# Designing a minibinder for an archaeal DUF3224 protein

A binding site built from β-strands and their connecting loops poses a mixed chemical problem: a partner must cover exposed methionines and isoleucines while accommodating nearby lysines and polar backbone groups. Here that surface belonged to a DUF3224 domain-containing protein from a Nitrososphaerota archaeon.

Target sequence: MSKKSSGAAARHSLIIRSKVMSSRILDISSDSLTMEMNENGTIAGKYTGTQLATVVGTIDQYGSSSWQGKFMHMTNKGDMVVAIGHGTSKPSSKKGIAIIGGEGVMWTRSQTLSNLNGAKWKCEGESNMIKGSSLIYVDF

Starting minibinder, 72 residues: KKKKKLKLKSAREVLMDAIDILLDELANQNEDDEDAVPEEAIGAYLFYLTQKTAARNKKEVDEAAAEAALLN

Predicted structure:
């Protein structure tokens, strides 16, 4: 009948590996710093393909960081999924490694992926801020 | 062992401190090193350093305030 995806993806809905392609400072105030990061990625799991992302992060004077992101997924089968989300970013004990968590909503007009239209998602993972890369696990 | 009056740094001051750290690291890295910061990642690393620097400043301010409260 049907086949499952790869074993790594069986524990999570998607695994996304991404790379920062560019960044810029959007705002510097007395209270916070805001930066935009534009990222490209690859997707494995319940669907495969590529991701384009724009992520805006804000750091306050206390060292707290949040992010808001907009994502476009182009699947290898010709579908498109769009998403928005938000979350946190915290440094870890490893130099340059940030721990990422977040949540959001996704939409698609794909008939094959119609169960994802309006679906909520959660994510967790790590970003290597020295290399500008990340490994993110998504569940829906 | 002097009593110190520390104020929380502005985001600009924290950013400038983080830039100093970044420049020192870039000056000391070997571009052939696998751990070198690539050009496209400099912004991401600056973000990371700024967050760590802000957290360190906050911790120092909190510790100074706690110490002052114990002395009086």
């Amino acid at each position: 009948m049907s086949k499952k995806s790869s074993g790594a993806a069986a524990r999570h809905s998607l695994i996304i590996r991404s790379k920062v392609m560019s960044s810029r400072i959007l705002d510097i105030s007395s209270d916070s710093l805001t930066m935009e990061m534009n990222e490209n990625g690859t997707i494995a799991g319940k669907y495969t393909g590529t991701q384009l992302a724009t992520v805006v992060g804000t750091i306050d004077q206390y060292g707290s960081s949040s992010w808001q992101g907009k994502f476009m997924h182009m699947t290898n089968k010709g579908d498109m999924v769009v998403a928005i989300g938000h979350g946190t970013s915290k440094p870890s004990s490893k130099k340059g490694i940030a721990i990422i968590g977040g949540e959001g909503v996704m939409w698609t007009r794909s008939q094959t992926l119609s169960n994802l239209n309006g679906a909520k998602w959660k994510c967790e993972g790590e970003s290597n801020m020295i290399k500008g890369s990340s490994l993110i696990y998504v569940d829906f | 062992k002097k009593k110190k009056k520390l104020k929380l740094k502005s985001a600009r001051e924290v950013l400038m401190d983080a830039i100093d750290i970044l420049l020192d690291e870039l000056a000391n890295q070997n571009e052939d090193d696998e751990d070198a910061v690539p050009e496209e990642a400099i912004g991401a690393y600056l973000f990371y350093l700024t967050q760590k620097t802000a957290a360190r400043n906050k911790k120092e301010v909190d510790e100074a305030a706690a110490e002052a409260a114990l002395l009086n």

The binder's second helix lay across the strands, with Phe47 against target Met35, Met37 and Ile59, and with Tyr45, Tyr48 and Gln51 hydrogen-bonded to the target's backbone. Its first helix met the target between Ile28 and Leu33.

All structures and changes in binding described here came from computation, not from measurement. Each mutant was built from and compared with the working design, the best so far, and its mutations were dropped unless stated otherwise.

## L15S and D35W

This mutant underperformed severely in silico, and its complex could not be modelled reliably. Leu15, on the first helix, had rested against target Ile28 and Leu33, whereas Asp35, in a loop, only grazed target Ile130 and Lys131. Either lost hydrophobic cover or the bulky tryptophan could have been responsible.

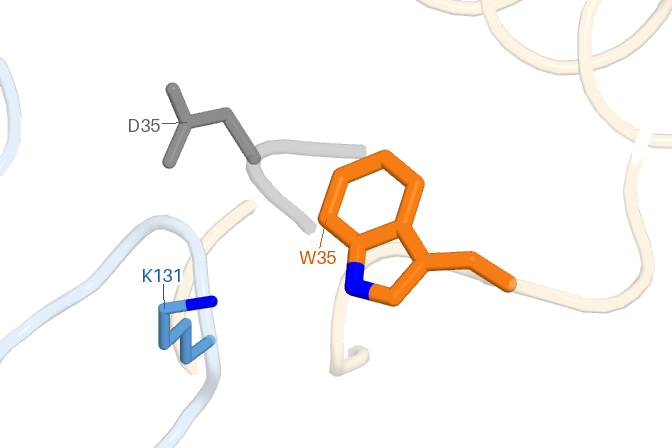
D35W is overlaid on the earlier pose near target Lys131, with the old side chain gray, the new one orange and the target blue. Only one of the repeated predictions is pictured each time, with dashes for its possible hydrogen bonds; some don't hold up in repeat predictions, and the text doesn't count them.

## E40I and G43R

Predicted binding was far weaker, with no dependable placement of the binder. The pair removed Glu40's salt bridge to target Lys19 and put a long cation on the second helix, where Gly43 had skimmed target Ser23 and Met35. Their effects could not be separated.

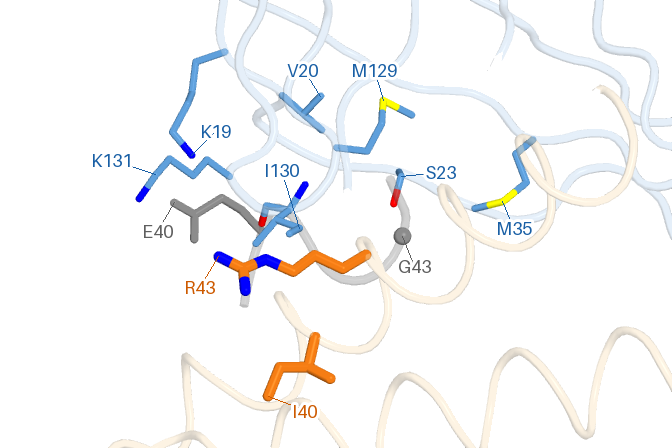
G43R and E40I are overlaid on the earlier pose near target Lys19, Ser23 and Met35.

## A41Q and A44S

Expected binding stayed about the same. On the second helix, Gln41 and Ser44 hydrogen-bonded to the backbone of target Val20 and Met129, respectively. Those gains may have been offset by losses, including the Glu40 salt bridge and Ala44's contact with target Met37.

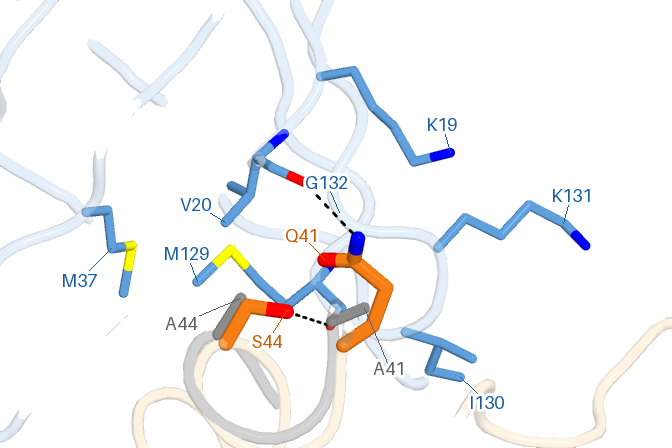
A41Q and A44S appear with target Val20, Met37, Met129 and Lys131.

## A41K

Lysine here was expected to make a much weaker binder, and no reliable complex emerged. Ala41 had sat against target Lys131, with target Lys19 nearby. Since neutral glutamine had been tolerated in the preceding pair, charge repulsion seemed a likelier cause than length alone.

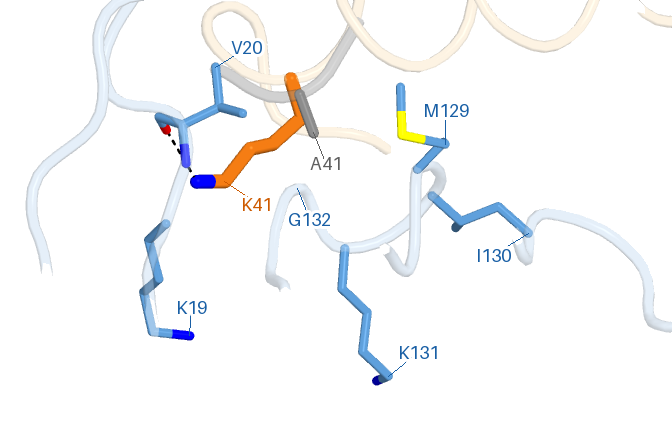
A41K is shown with target Lys19 and Lys131.

## A44P

The proline mutant outperformed the starting sequence in silico and became the working design. Ala44 had touched target Met37, while Pro44 met target Val20, Met129 and Gly132. Proline often disrupts helices but is better tolerated near their beginnings, and here its compact ring plausibly filled a hydrophobic recess.

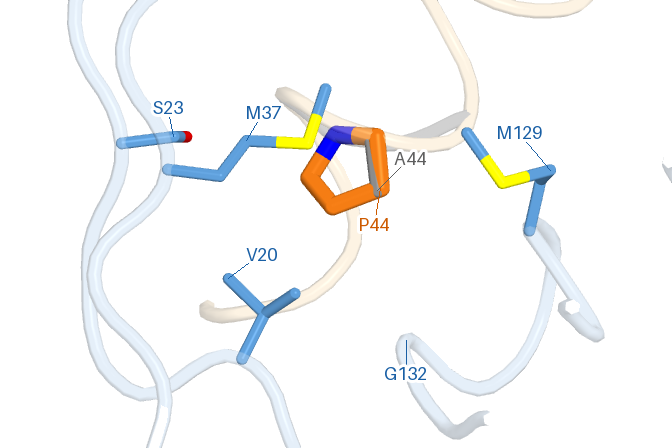
A44P is shown among target Val20, Met37, Met129 and Gly132.

## Y45M and Q51V

Together, these second-helix mutations were predicted to weaken binding greatly. Met45 still touched target Ile130 but lost the packing and backbone-to-backbone hydrogen bond with target Met129. Val51 kept glutamine's packing partners but had no side-chain amide to bond with the backbone of target Gly63 and Ser89. Lost hydrogen bonds at either position could explain the result.

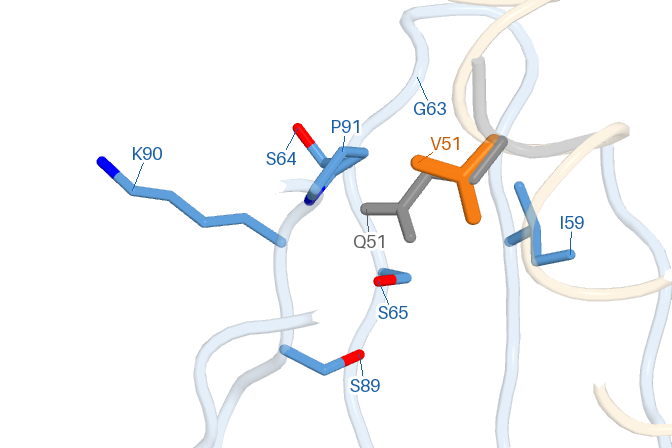
Q51V appears with target Ile59, Gly63, Ser89 and Pro91.

## Y48Q

This mutant was predicted to bind more weakly. Tyr48 had lain against target Pro91, Gly96 and Met129 and hydrogen-bonded to the Gly96 backbone. Glutamine kept that bond and added another to target Ile97, but lost Pro91, suggesting that extra polar contact could not replace the ring's broad surface.

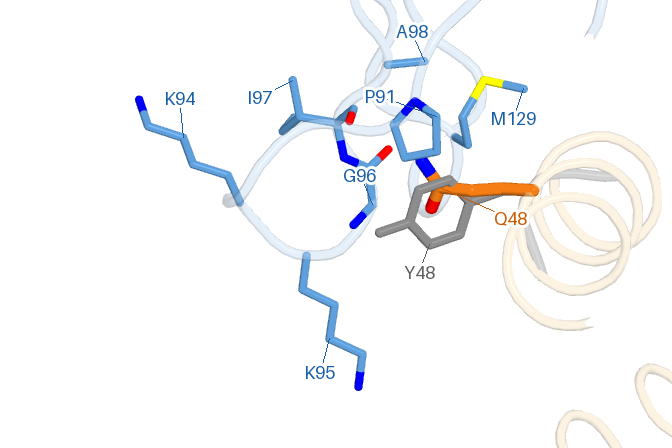
Y48Q is shown with target Pro91, Gly96, Ile97 and Met129.

## E40N

Asparagine made little difference in silico. The salt bridge to target Lys19 gave way to a hydrogen bond with the target's Val20 backbone, so a negative charge at binder position 40 appeared dispensable.

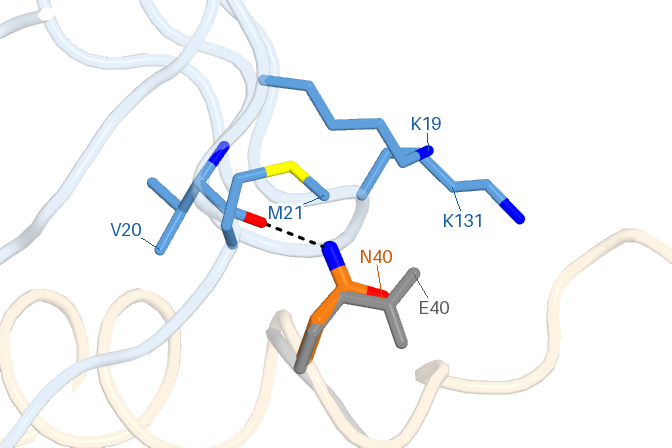
E40N appears beside target Lys19 and Val20.

## A11Y

A weaker binder was expected from this first-helix mutation. Tyr11 reached more of the target, including Asp31, Leu33 and Asp60, but Ala11's backbone hydrogen bond to target Ser30 disappeared, as did contacts made by binder Lys9, Ser10 and Arg12. The rigid ring may have displaced this segment.

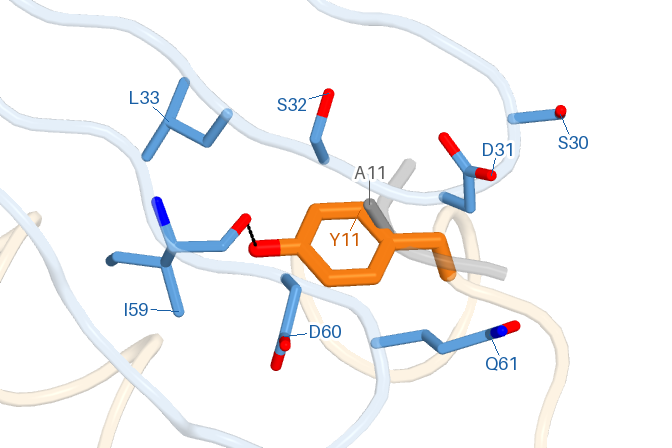
A11Y is shown among target Ser30, Asp31, Leu33 and Asp60.

## Y48L

Leucine underperformed by a wide margin in silico, leaving no trustworthy model of the complex. It offered neither tyrosine's flat ring nor a group able to hydrogen-bond with target Gly96. Glutamine had kept that bond and suffered less, so both features probably mattered.

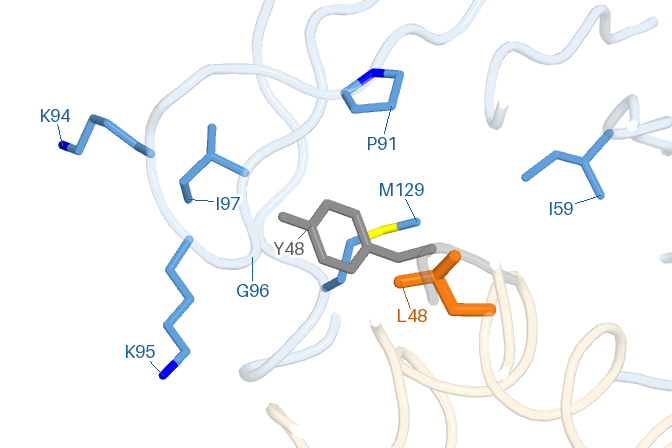
Y48L appears with target Pro91, Gly96 and Met129.

## R12L

Predicted binding was essentially unchanged. Leucine touched target Ile28 from the first helix just as arginine had, suggesting that this contact did not depend on charge.

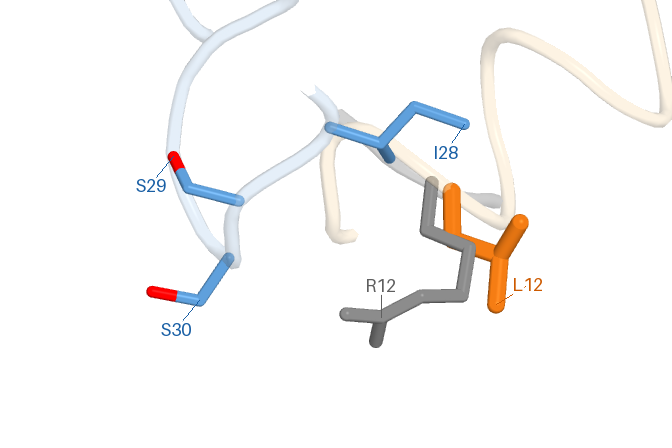
R12L is shown beside target Ile28, Ser29 and Ser30.

## V37A and K52L

This pair was predicted to bind far more weakly, and its placement was uncertain. Val37, in a binder loop, had only brushed target Ile130, while Lys52 on the second helix had leaned on target Pro91. These modest contacts did not explain so large a loss.

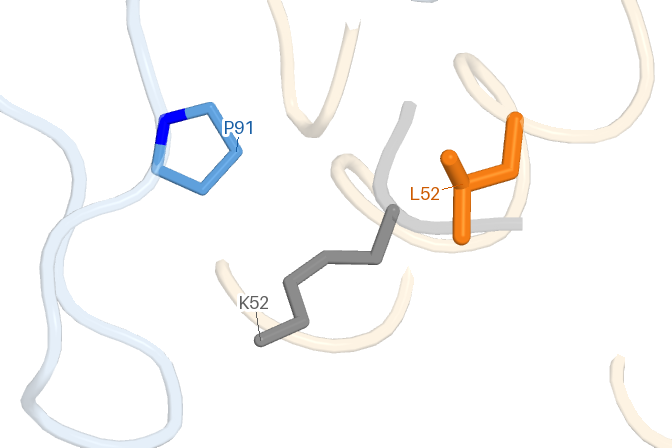
K52L is overlaid on the earlier pose beside target Pro91.

## S10T and A11M

Tighter binding was predicted for this pair, and both mutations joined A44P in the working design. Met11 extended alanine's packing from target Ser32 to Ser30, Asp31, Ile59 and Gln61 and, unlike tyrosine, preserved the backbone bond to Ser30. In the adjoining binder loop, Thr10 touched that serine less than Ser10 had. Methionine's flexibility plausibly helped, although neither mutation was tested alone.

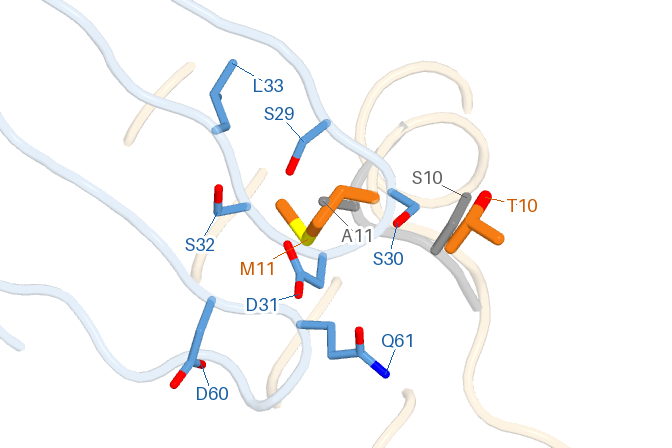
A11M and S10T appear with target Ser30, Asp31, Ser32 and Gln61.

## R12W and G43I

The double mutant underperformed in silico. Both positions gained contact, Trp12 with target Ile28 through Ser30 and Ile43 with target Ser23, Arg24 and Met35. However, binder Glu34 and Tyr45 lost their hydrogen bonds to target Lys131 and Met129, and binder Phe47 left target Met37. The added bulk may have shifted the second helix.

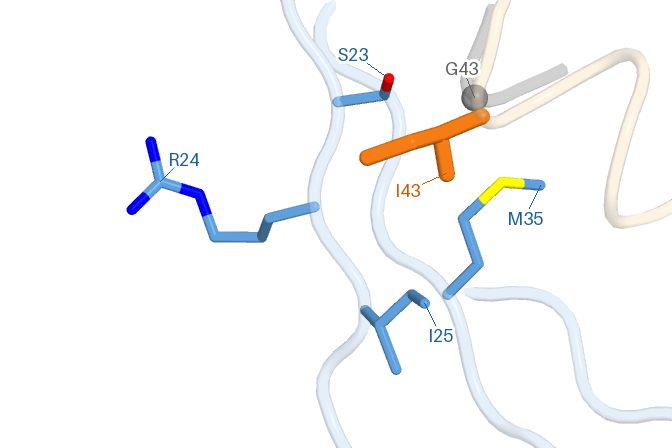
G43I is shown with target Ser23, Arg24 and Met35.

## G43Y

Tyrosine at this position was expected to give a weaker binder. It pressed against target Met35, which glycine had scarcely reached, while binder Phe47 lost contact with target Ser65 and binder Met11 rearranged its packing. The helix may have approached the strands too closely here for a large side chain.

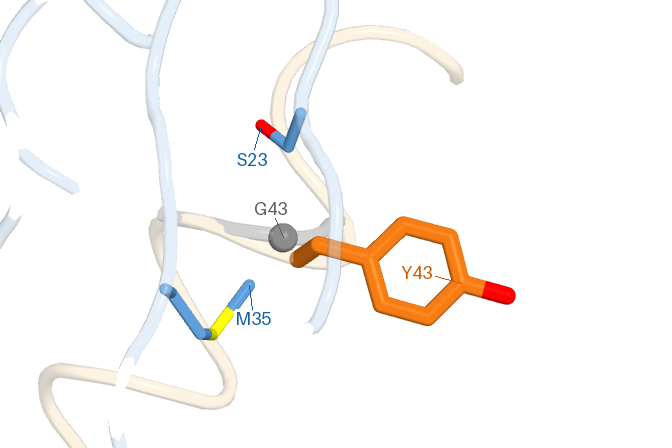
G43Y appears beside target Ser23 and Met35.

## N30K

This mutant performed much like the working design in silico. Neither asparagine nor lysine made lasting contact with the target from this binder loop position.

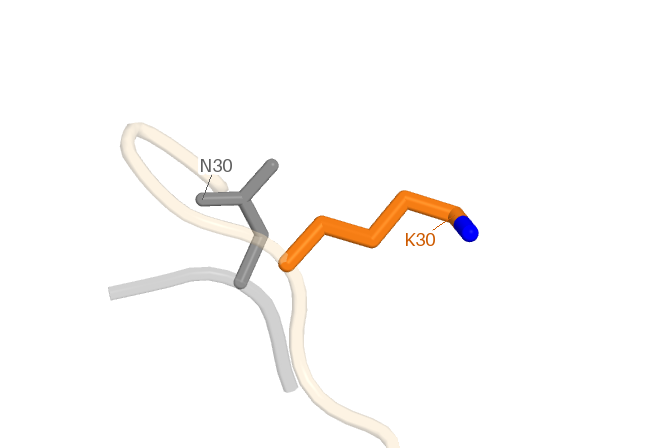
N30K is shown with no target residue close enough to draw.

## E40Q

Computed binding hardly moved. Gln40 gave up the salt bridge to target Lys19 and only grazed target Val20 and Met21. As with E40N, the ion pair seemed to contribute little, perhaps because water competes well for exposed charges.

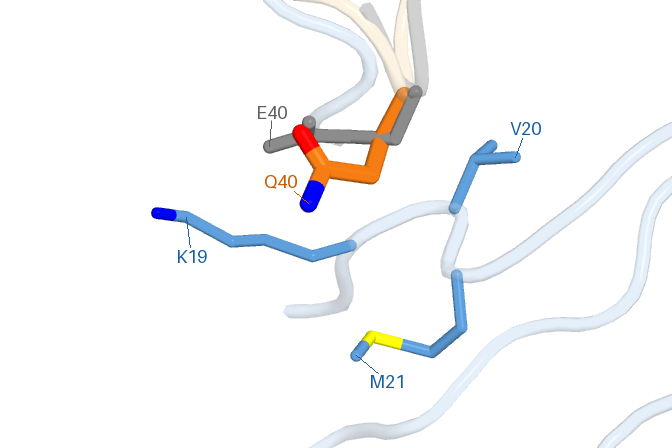
E40Q appears with target Lys19, Val20 and Met21.

## L15W

The tryptophan mutant was predicted to bind about equally well. Trp15 retained leucine's contacts with target Ile28 and Leu33 and also reached Ile25, while binder Thr50 lost touch with target Leu33. This hydrophobic patch apparently accepted a larger side chain without rewarding it.

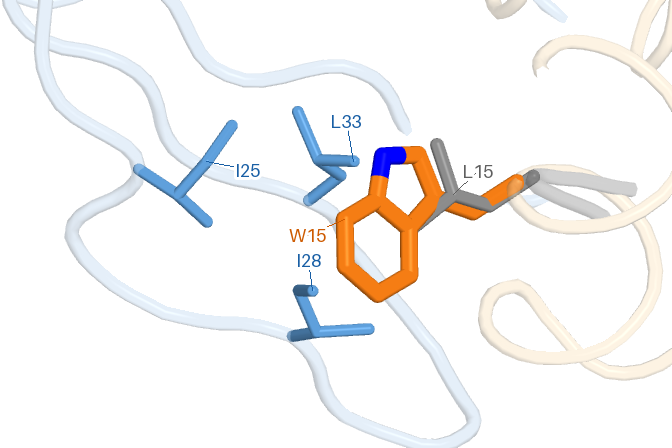
L15W is shown with target Ile25, Ile28 and Leu33.

## A41Y and F47W

Enlarging these two second-helix residues weakened predicted binding. Trp47 kept phenylalanine's partners and added target Thr58 and Met129, but Tyr41 lost alanine's contact with target Lys131, and the Glu40 salt bridge broke. That bridge had seemed dispensable, so a poor fit of either ring was the likelier cause.

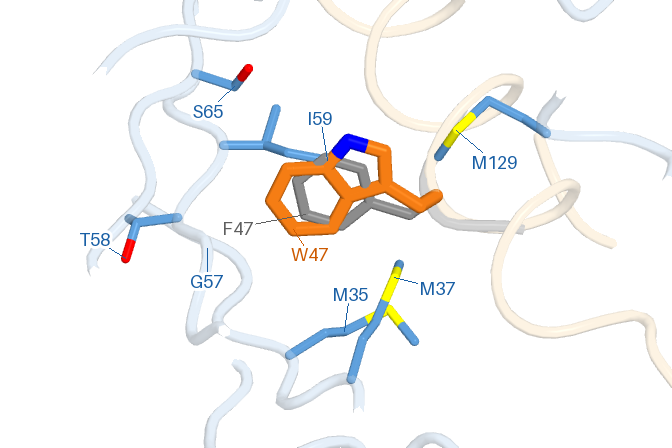
F47W appears among target Met35, Met37, Thr58, Ile59 and Met129.

## The final design

The best design carried S10T, A11M and A44P. It was predicted to bind far more tightly than the starting design, and its interface was modelled with confidence.

Final sequence: KKKKKLKLKTMREVLMDAIDILLDELANQNEDDEDAVPEEAIGPYLFYLTQKTAARNKKEVDEAAAEAALLN

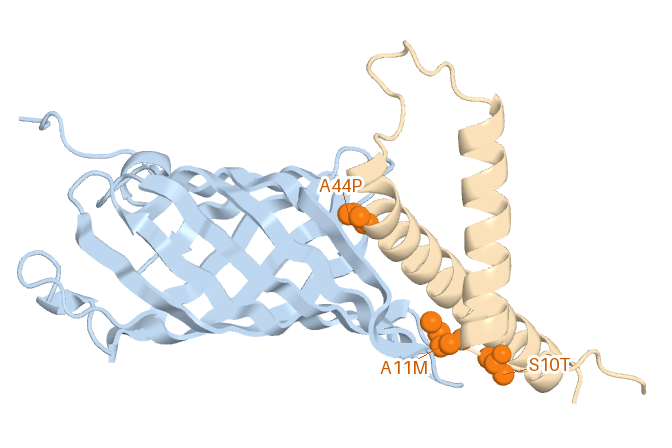
The final complex shows the target in pale blue and the binder in pale orange, with the S10T, A11M and A44P side chains as orange spheres.

## What this target wanted from a binder

The predictions favored a second helix that combined hydrophobic packing with hydrogen bonds to the target's backbone. Binder Phe47 covered target Met35, Met37 and Ile59, and a compact proline at 44 fitted beside target Val20 and Met129. Position 48 did best with tyrosine's ring and hydroxyl, while Tyr45 and Gln51 supplied further hydrogen bonds and were costly to replace together. On the first helix, the models favored flexible methionine at 11, tested alongside Thr10, with its backbone bond to target Ser30 intact, and accepted leucine or tryptophan at 15.

Binder position 40 tolerated neutral amides, and position 12 tolerated leucine. The predictions argued against lysine at 41 beside the target's lysines, a bulky replacement for Gly43, and tyrosine at 11. Added contact tended not to help when it cost established hydrogen bonds to the target.